# Designing a minibinder against a SCO family protein

A tryptophan in a loop, just ahead of a β-strand, is the landmark of this site on a SCO family protein from Actinomycetes bacterium. The structures and effects described here are all computed predictions, untested by experiment.

Target: MPDFSLRNYDGRLVRSSDLRGRVTVLTFLDSQCRESCPVIAWTVARVVESLTPTERRGVRAVAISTDPTEDTRVSVRRFLARNRALGKLQYLGGGQPERALRRVWKSFLVLSSLESGQDTLHSAPVRIYERSGTWVATLHAGADLTPANLAHDIRVVLEQG

Starting minibinder: MIKITKVEAEVKDGKVKKIELEVEVNGLKAKVIITALRDLSHEEFSMDGSPAIRISGLIKKIIVEVNGEKKGEVRSPDELVELLLKLAQ

Modelled complex:
């Protein structure tokens, strides 16, 4: 997992080092996106909600903003509430300088896919990082991102580490 | 740049458990063998005028071969990119 330090929409600082020791479900979202982003947020939130208390303690779900200029505290809270994802998905980078976010996107090797930015056949990935920070799974909306597949992959990765 | 020249998928029980890629990196030709714990899928597309591939699945391992010889084994796509670039230097 690339190094980052970004603020959650509630102002709390979240660092990549804070995610070590947990399985991280990581994605890239825009609160104004009306197609794949709601599906991703909803699916991730439903799966987090379905985890047992023990499983949930070992998992973090994180979205990194792809439009920090348009992602405000208010727009992000509304987006998360609409998708029943409040308290289930952290949403980082809104309102922060775009240059800082571009360095983060580049480190995740997502800049070229995010530059298309449209809800197309190239929707943003949902990634799973194991407790060590190793990237071990990828799912895509409109393909294999389903509650069943995401829950399966999370549980397998939890058991491996 | 990593250029994908061939994609082969091994299907078992209607599911993709293994994808083999042939890639070219600065004149180096390599085979990339991806095995999965959950069904793989892939989509070829163009990114900034260059060929690209999107792979979904839960990765078990990724093996890189050059001239039929195993050159490394990694567990993640970013480690794969690093290994291919190193081998091509």
């Amino acid at each position: 997992m690339p190094d980052f330090s970004l603020r959650n929409y509630d102002g709390r600082l979240v660092r990549s080092s804070d995610l070590r020791g947990r399985v991280t479900v990581l994605t890239f979202l825009d609160s104004q996106c009306r197609e794949s982003c709601p599906v991703i947020a909803w699916t991730v939130a439903r799966v987090v909600e379905s985890l047992t208390p023990t499983e949930r303690r070992g998992v973090r779900a994180v979205a990194i903003s792809t439009d920090p200029t348009e992602d405000t505290r208010v727009s992000v809270r509304r987006f998360l509430a609409r998708n029943r994802a409040l308290g289930k998905l952290q949403y980082l980078g809104g309102g922060q300088p775009e240059r800082a976010l571009r360095r983060v996107w580049k480190s995740f090797l997502v800049l070229s896919s995010l530059e298309s930015g449209q809800d197309t056949l190239h929707s943003a990935p949902v990634r799973i990082y194991e407790r060590s920070g190793t990237w071990v799974a990828t799912l895509h909306a409109g393909a294999d991102l389903t509650p069943a597949n995401l829950a399966h992959d999370i549980r397998v990765v939890l058991e491996q580490g | 740049m990593i250029k994908i020249t061939k994609v082969e998928a091994e299907v078992k029980d209607g599911k993709v458990k293994k994808i083999e890629l042939e890639v070219e990196v600065n004149g180096l030709k390599a085979k990339v063998i991806i095995t999965a714990l959950r069904d793989l899928s892939h989509e070829e597309f163009s990114m900034d005028g260059s060929p690209a591939i999107r792979i979904s699945g839960l990765i078990k391992k990724i093996i890189v071969e050059v001239n039929g010889e195993k050159k490394g084994e990694v567990r993640s796509p970013d480690e794969l990119v690093e290994l291919l670039l190193k081998l091509a230097q």

Replacements are always in the 89-residue binder, and residues numbered above 100 are the target's. At the start, binder Gly57 and Ile59 pair with the target strand at Thr138 and Val136. Binder Arg38 reaches Asp144 and Asp153, and Pro77 rests on Trp135. Each mutant is made from, and compared with, the best design so far.

## The central strand and the tryptophan loop

The first mutant has serine in place of Met47, methionine in place of Arg54 and isoleucine in place of Leu58. Met47 has no steady contact, Arg54 lies against His140, and Leu58 touches Val136, Ala137, Asp153 and Val156. The combination is predicted to diminish binding. No reliable pose emerges, so the cause is unclear.

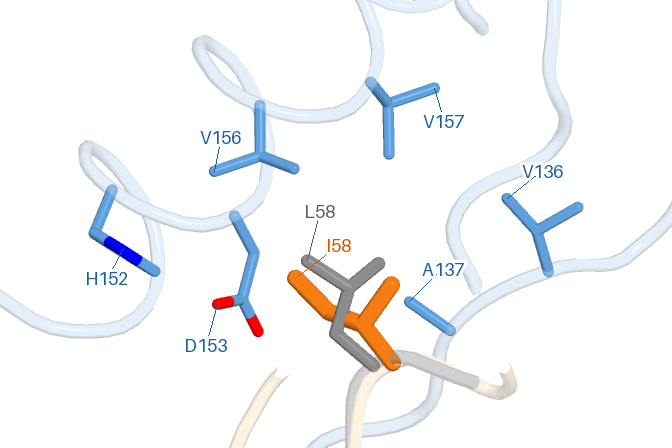
Isoleucine in place of Leu58 near Ala137, Asp153 and Val156, with the old side chain gray, the new orange and target residues blue. Dashes in these pictures mark polar contacts in a single prediction; only those that persist from model to model count as bonds in the text.

Next comes tryptophan in place of Pro77, the helix residue on Trp135. This is predicted to boost binding greatly, and the mutant becomes the best design so far. Trp77 packs against Leu114 and Trp135 and forms a backbone hydrogen bond with Trp135. Tryptophan probably helps by offering both a broad ring and the backbone NH that proline lacks.

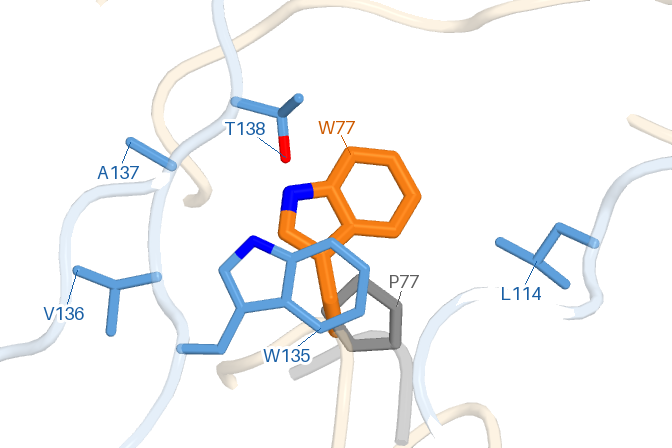
Tryptophan in place of Pro77, with the target's Leu114 and Trp135.

Valine in place of Ile2 comes with glycine in place of Ser76 and methionine in place of Leu80. Ile2 and Leu80 touch Leu114, while Ser76 grazes the Trp135 region. Together they are predicted to boost binding, and all are carried forward. Val2 pairs its backbone with Val110 and Ser112 and packs on Leu111, while Gly76 and Met80 make little contact. The new pairing may explain the gain, though no replacement is tested alone.

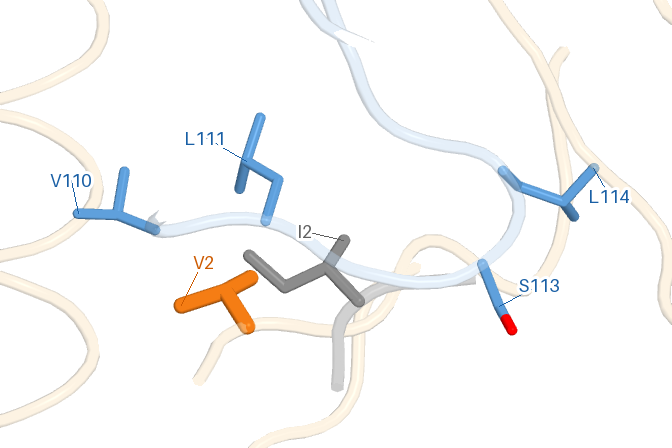
Valine in place of Ile2, with the target's Val110, Leu111 and Leu114.

Now consider lysine in place of Ser50, glutamine in place of Arg75 and alanine in place of Val81. Ser50 has no steady partner and Val81 touches Val110. Arg75 forms a salt bridge with Glu130, hydrogen-bonds to Gln160 and packs on Thr134 and Val136. Predicted binding is about unchanged, and the mutant is set aside. Lys50 finds no partner and the other two barely reach the target, so the lost contacts seem dispensable here.

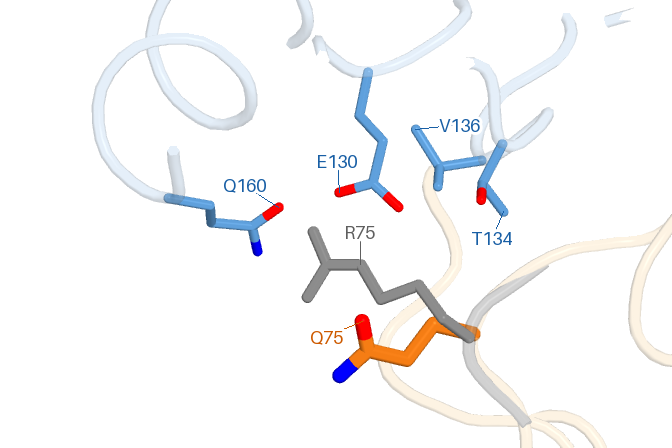
Glutamine in place of Arg75, with the target's Glu130, Val136 and Gln160.

Another mutant has valine in place of Leu21, valine in place of Leu58 and glutamate in place of Asp78. Leu21 makes no steady contact, and Leu58 touches Ala137, Asp153 and Val156. Asp78 packs on Thr134 and Trp135 and hydrogen-bonds to the backbones of Trp135 and the target's Met1. The set is predicted to diminish binding sharply. Val58 no longer reaches Val156, and Glu78 loses the Trp135 hydrogen bond while gaining Arg127 and Tyr129. Either loss could matter.

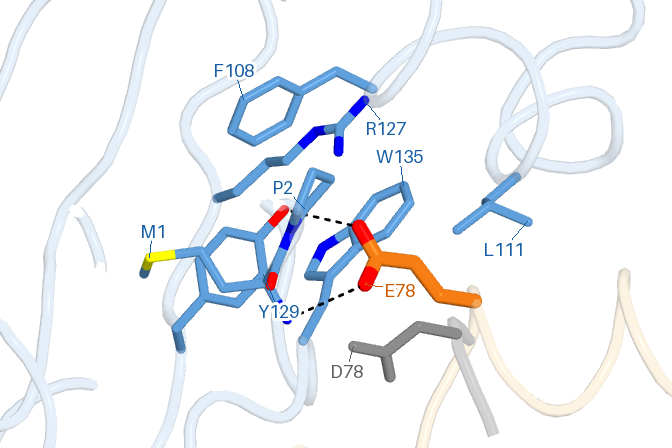
Glutamate in place of Asp78, with the target's Met1, Arg127, Tyr129 and Trp135.

## The acidic patch and the binder helix

Lysine in place of Arg38 is combined with valine in place of Ile4 and isoleucine in place of Glu79. Arg38 forms salt bridges with Asp144 and Asp153 and packs on Leu139, Asn149 and His152. Ile4 touches Leu114, and Glu79 touches Thr134. These replacements are predicted to diminish binding greatly. Lys38 contacts Asn149 and His152 but neither aspartate, and the other two positions loosen. Positive charge alone may not substitute for arginine's long, forked side chain.

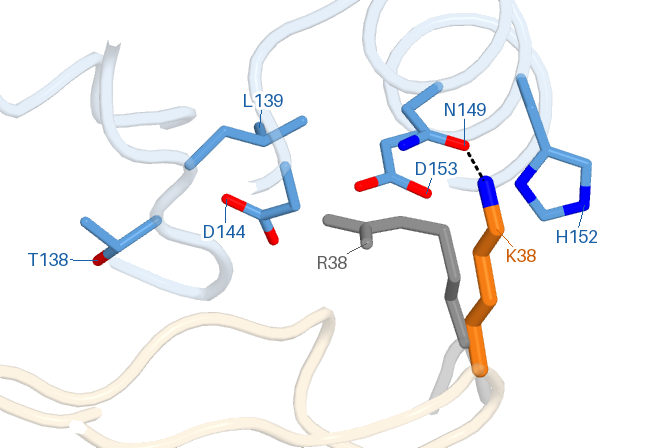
Lysine in place of Arg38, with the target's Asp144, Asn149, His152 and Asp153.

Take glutamine in place of Val2, tyrosine in place of Ile4 and tryptophan in place of Asp78. The old residues hold the Val110–Ser112 stretch, Leu114 and the Trp135 loop, respectively. The mutant is predicted to diminish binding severely. The pose shifts, Gln2 and Tyr4 have no steady contacts, and Trp78 lies against Leu109. The larger side chains probably cannot fit the earlier arrangement.

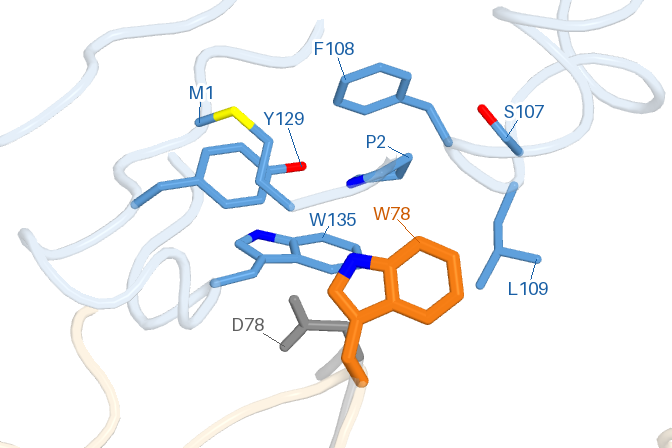
Tryptophan in place of Asp78, with the target's Leu109 and Trp135.

Proline in place of Trp77 restores the starting residue where tryptophan packs on and hydrogen-bonds to Trp135. This is predicted to diminish binding greatly. Proline keeps the packing but loses the hydrogen bond, and binder Asp78 lets go of the target's Met1. The result supports a continuing role for Trp77.

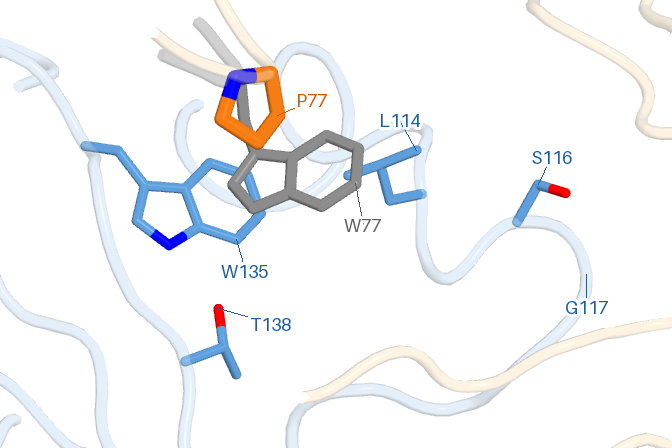
Proline in place of Trp77, with the target's Leu114 and Trp135.

Tyrosine in place of Arg38 alters only the residue bridging Asp144 and Asp153. It is predicted to diminish binding steeply. Tyr38 packs on His152 and Val156 but forms no salt bridge. As with lysine, the likely cost is leaving the aspartates without this partner.

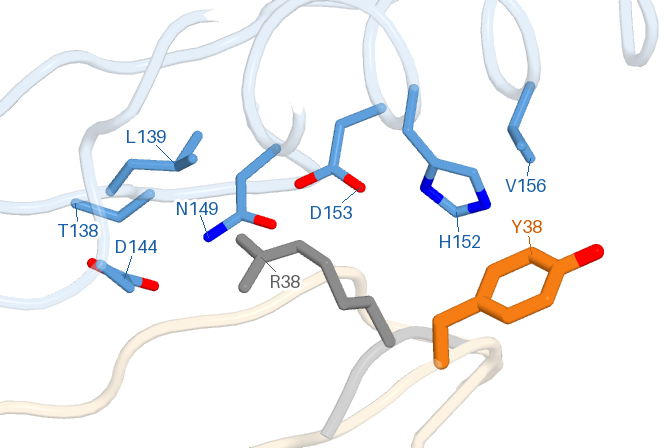
Tyrosine in place of Arg38, with the target's Asp144, His152, Asp153 and Val156.

Glutamate in place of Asp78 now appears alone, lengthening the residue that bonds to the backbones of the target's Met1 and Trp135. The extra methylene is predicted to diminish binding greatly. Glu78 keeps the bond to Met1 but loses the one to Trp135. The charge is the same, so length is probably what matters.

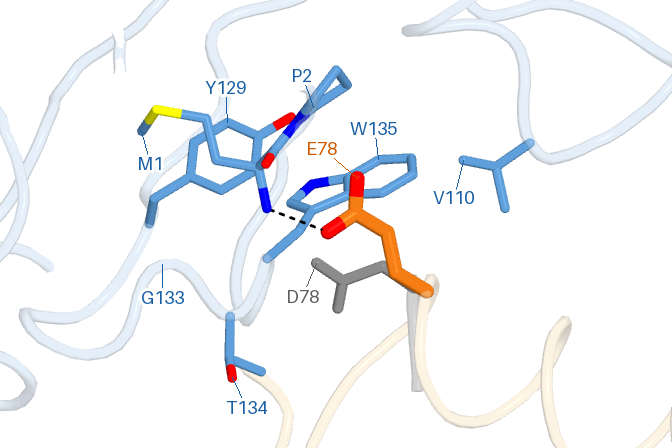
Glutamate in place of Asp78, with the target's Met1, Thr134 and Trp135.

## The paired strands and their flanks

The next mutant has asparagine in place of Lys3, glutamate in place of Leu58 and tyrosine in place of Ile59. Lys3 grazes Ser112 and Ser113, Leu58 touches Ala137, Asp153 and Val156, and Ile59 pairs with Val136. This combination is predicted to diminish binding sharply. No dependable pose is found. A negative charge beside Asp153 is one plausible cause.

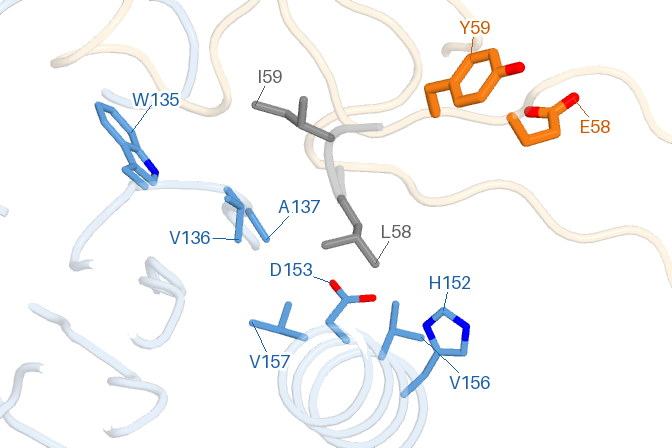
Glutamate in place of Leu58 and tyrosine in place of Ile59, overlaid on the earlier pose near Val136, Asp153 and Val156.

Leucine in place of Phe45 and tyrosine in place of Ser56 accompany glutamate in place of Asp78. Phe45 has no steady contact, Ser56 hydrogen-bonds to His140 and Asp144, and Asp78 bonds to the target's Met1 and Trp135. The three are predicted to diminish binding. Tyr56 trades its hydrogen bonds for packing on Thr138, His140, Ala143 and Asp144, and Glu78 again loses Trp135. The drop is milder than with Glu78 alone, so the other replacements may partly compensate.

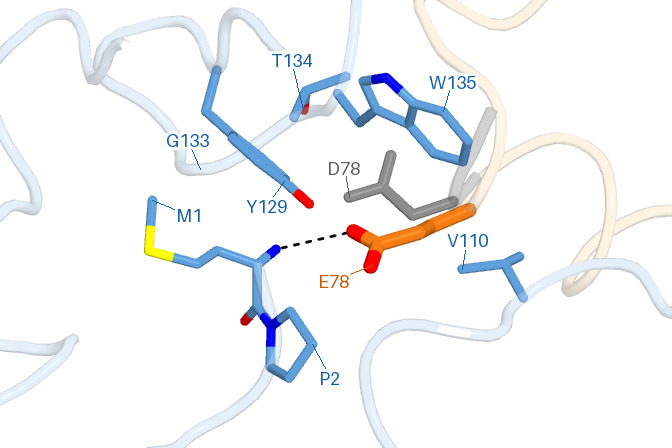
Glutamate in place of Asp78, with the target's Met1, Tyr129 and Trp135.

Threonine in place of Met47 joins lysine in place of Ser50 and glutamine in place of Glu79. Met47 now touches Thr120, Ser50 has no steady partner, and Glu79 touches Thr134. The mutant is predicted to boost binding and becomes the best design so far. Thr47 makes little contact, Lys50 packs on Glu115 and Ser116, and Gln79 hydrogen-bonds to Thr134. Lysine may suit its acidic neighbour, but it also appeared in a neutral mutant, so the credit stays with the group.

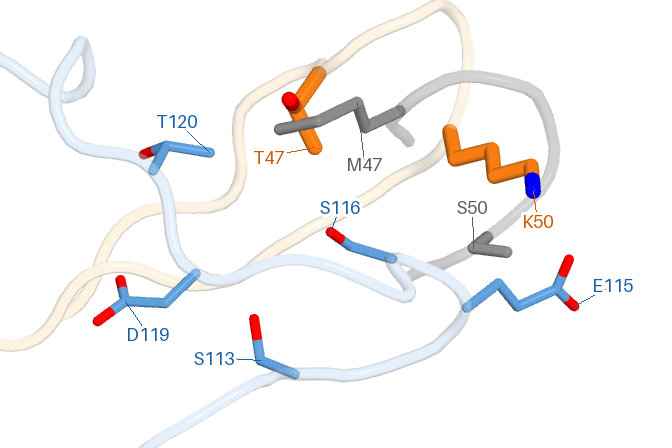
Threonine in place of Met47 and lysine in place of Ser50, with the target's Glu115, Ser116 and Thr120.

Consider phenylalanine in place of Glu43, glutamate in place of Pro51 and histidine in place of Leu58. Glu43 grazes Gly142 and Ala143, Pro51 packs on Glu115 and pairs with Ser116, and Leu58 contacts Ala137, Asp153 and Val156. Together these are predicted to diminish binding greatly. Phe43 gains packing on His140 and Ala143, and His58 keeps leucine's partners while hydrogen-bonding to Asp153. Glu51 largely loses contact, which may outweigh those gains.

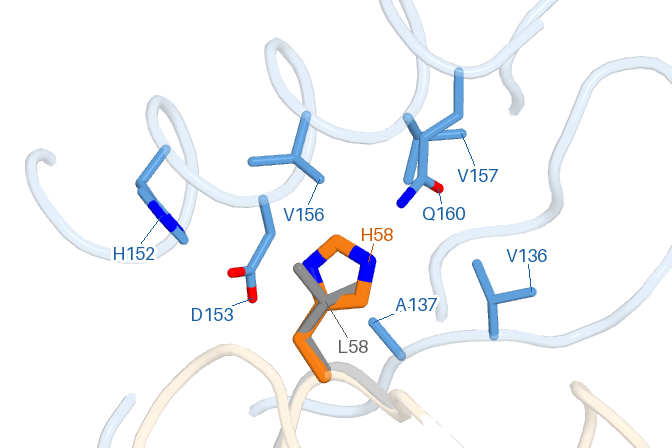
Histidine in place of Leu58, with the target's Ala137, Asp153 and Val156.

Isoleucine in place of Pro51 comes with glutamine in place of Arg75 and histidine in place of Gln79. Pro51 holds Glu115 and Ser116, Arg75 contacts Val136 and Gln160, and Gln79 hydrogen-bonds to Thr134. The set is predicted to diminish binding severely. Ile51 disengages, Gln75 barely reaches the target, His79 only packs, and binder Val2 loses its pairing with Val110. Since Gln75 was tolerated in an earlier mutant, suspicion falls more on positions 51 and 79.

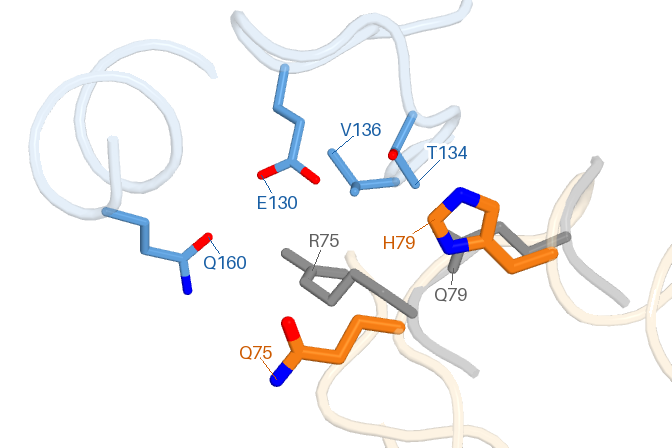
Glutamine in place of Arg75 and histidine in place of Gln79, with the target's Thr134, Val136 and Gln160.

Arginine in place of Lys3 changes a residue that now packs on Leu114 and hydrogen-bonds to its backbone. This is predicted to leave binding about the same and is not kept. Arg3 merely brushes Ser112, suggesting that lysine's contacts contribute little.

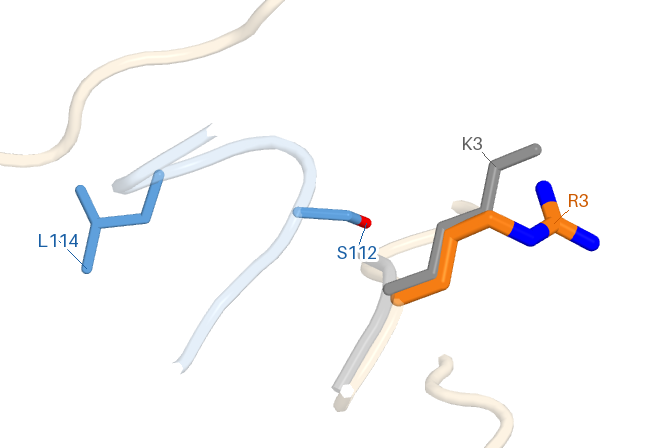
Arginine in place of Lys3, with the target's Ser112 and Leu114.

## The whole interface

The best design overall carries Val2, Thr47, Lys50, Gly76, Trp77, Gln79 and Met80. Its interface is modelled with confidence, and it is predicted to bind far better than the start.

Final minibinder: MVKITKVEAEVKDGKVKKIELEVEVNGLKAKVIITALRDLSHEEFSTDGKPAIRISGLIKKIIVEVNGEKKGEVRGWDQMVELLLKLAQ

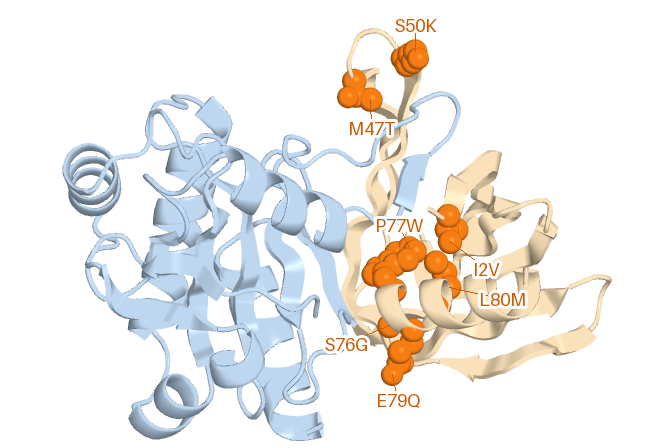
The final complex, with the target pale blue, the binder pale orange and side chains that differ from the start as orange spheres.

The predictions favor backbone pairing along the target's Val136–Thr138 and Val110–Ser116 stretches. Single replacements give the firmest preferences: tryptophan at binder position 77 against Trp135, a short aspartate at 78 reaching the backbones of the target's Met1 and Trp135, and arginine at 38 bridging Asp144 and Asp153.

Grouped replacements more tentatively favor leucine at 58 against Ala137 and Val156, proline at 51 beside Glu115, compact aliphatic residues at 2 and 4, and glutamine at 79 bonding to Thr134. Positions 3 and 75 appear more tolerant. The predictions argue against proline at 77, longer side chains at 78, and replacements at 38 that give up the salt bridges.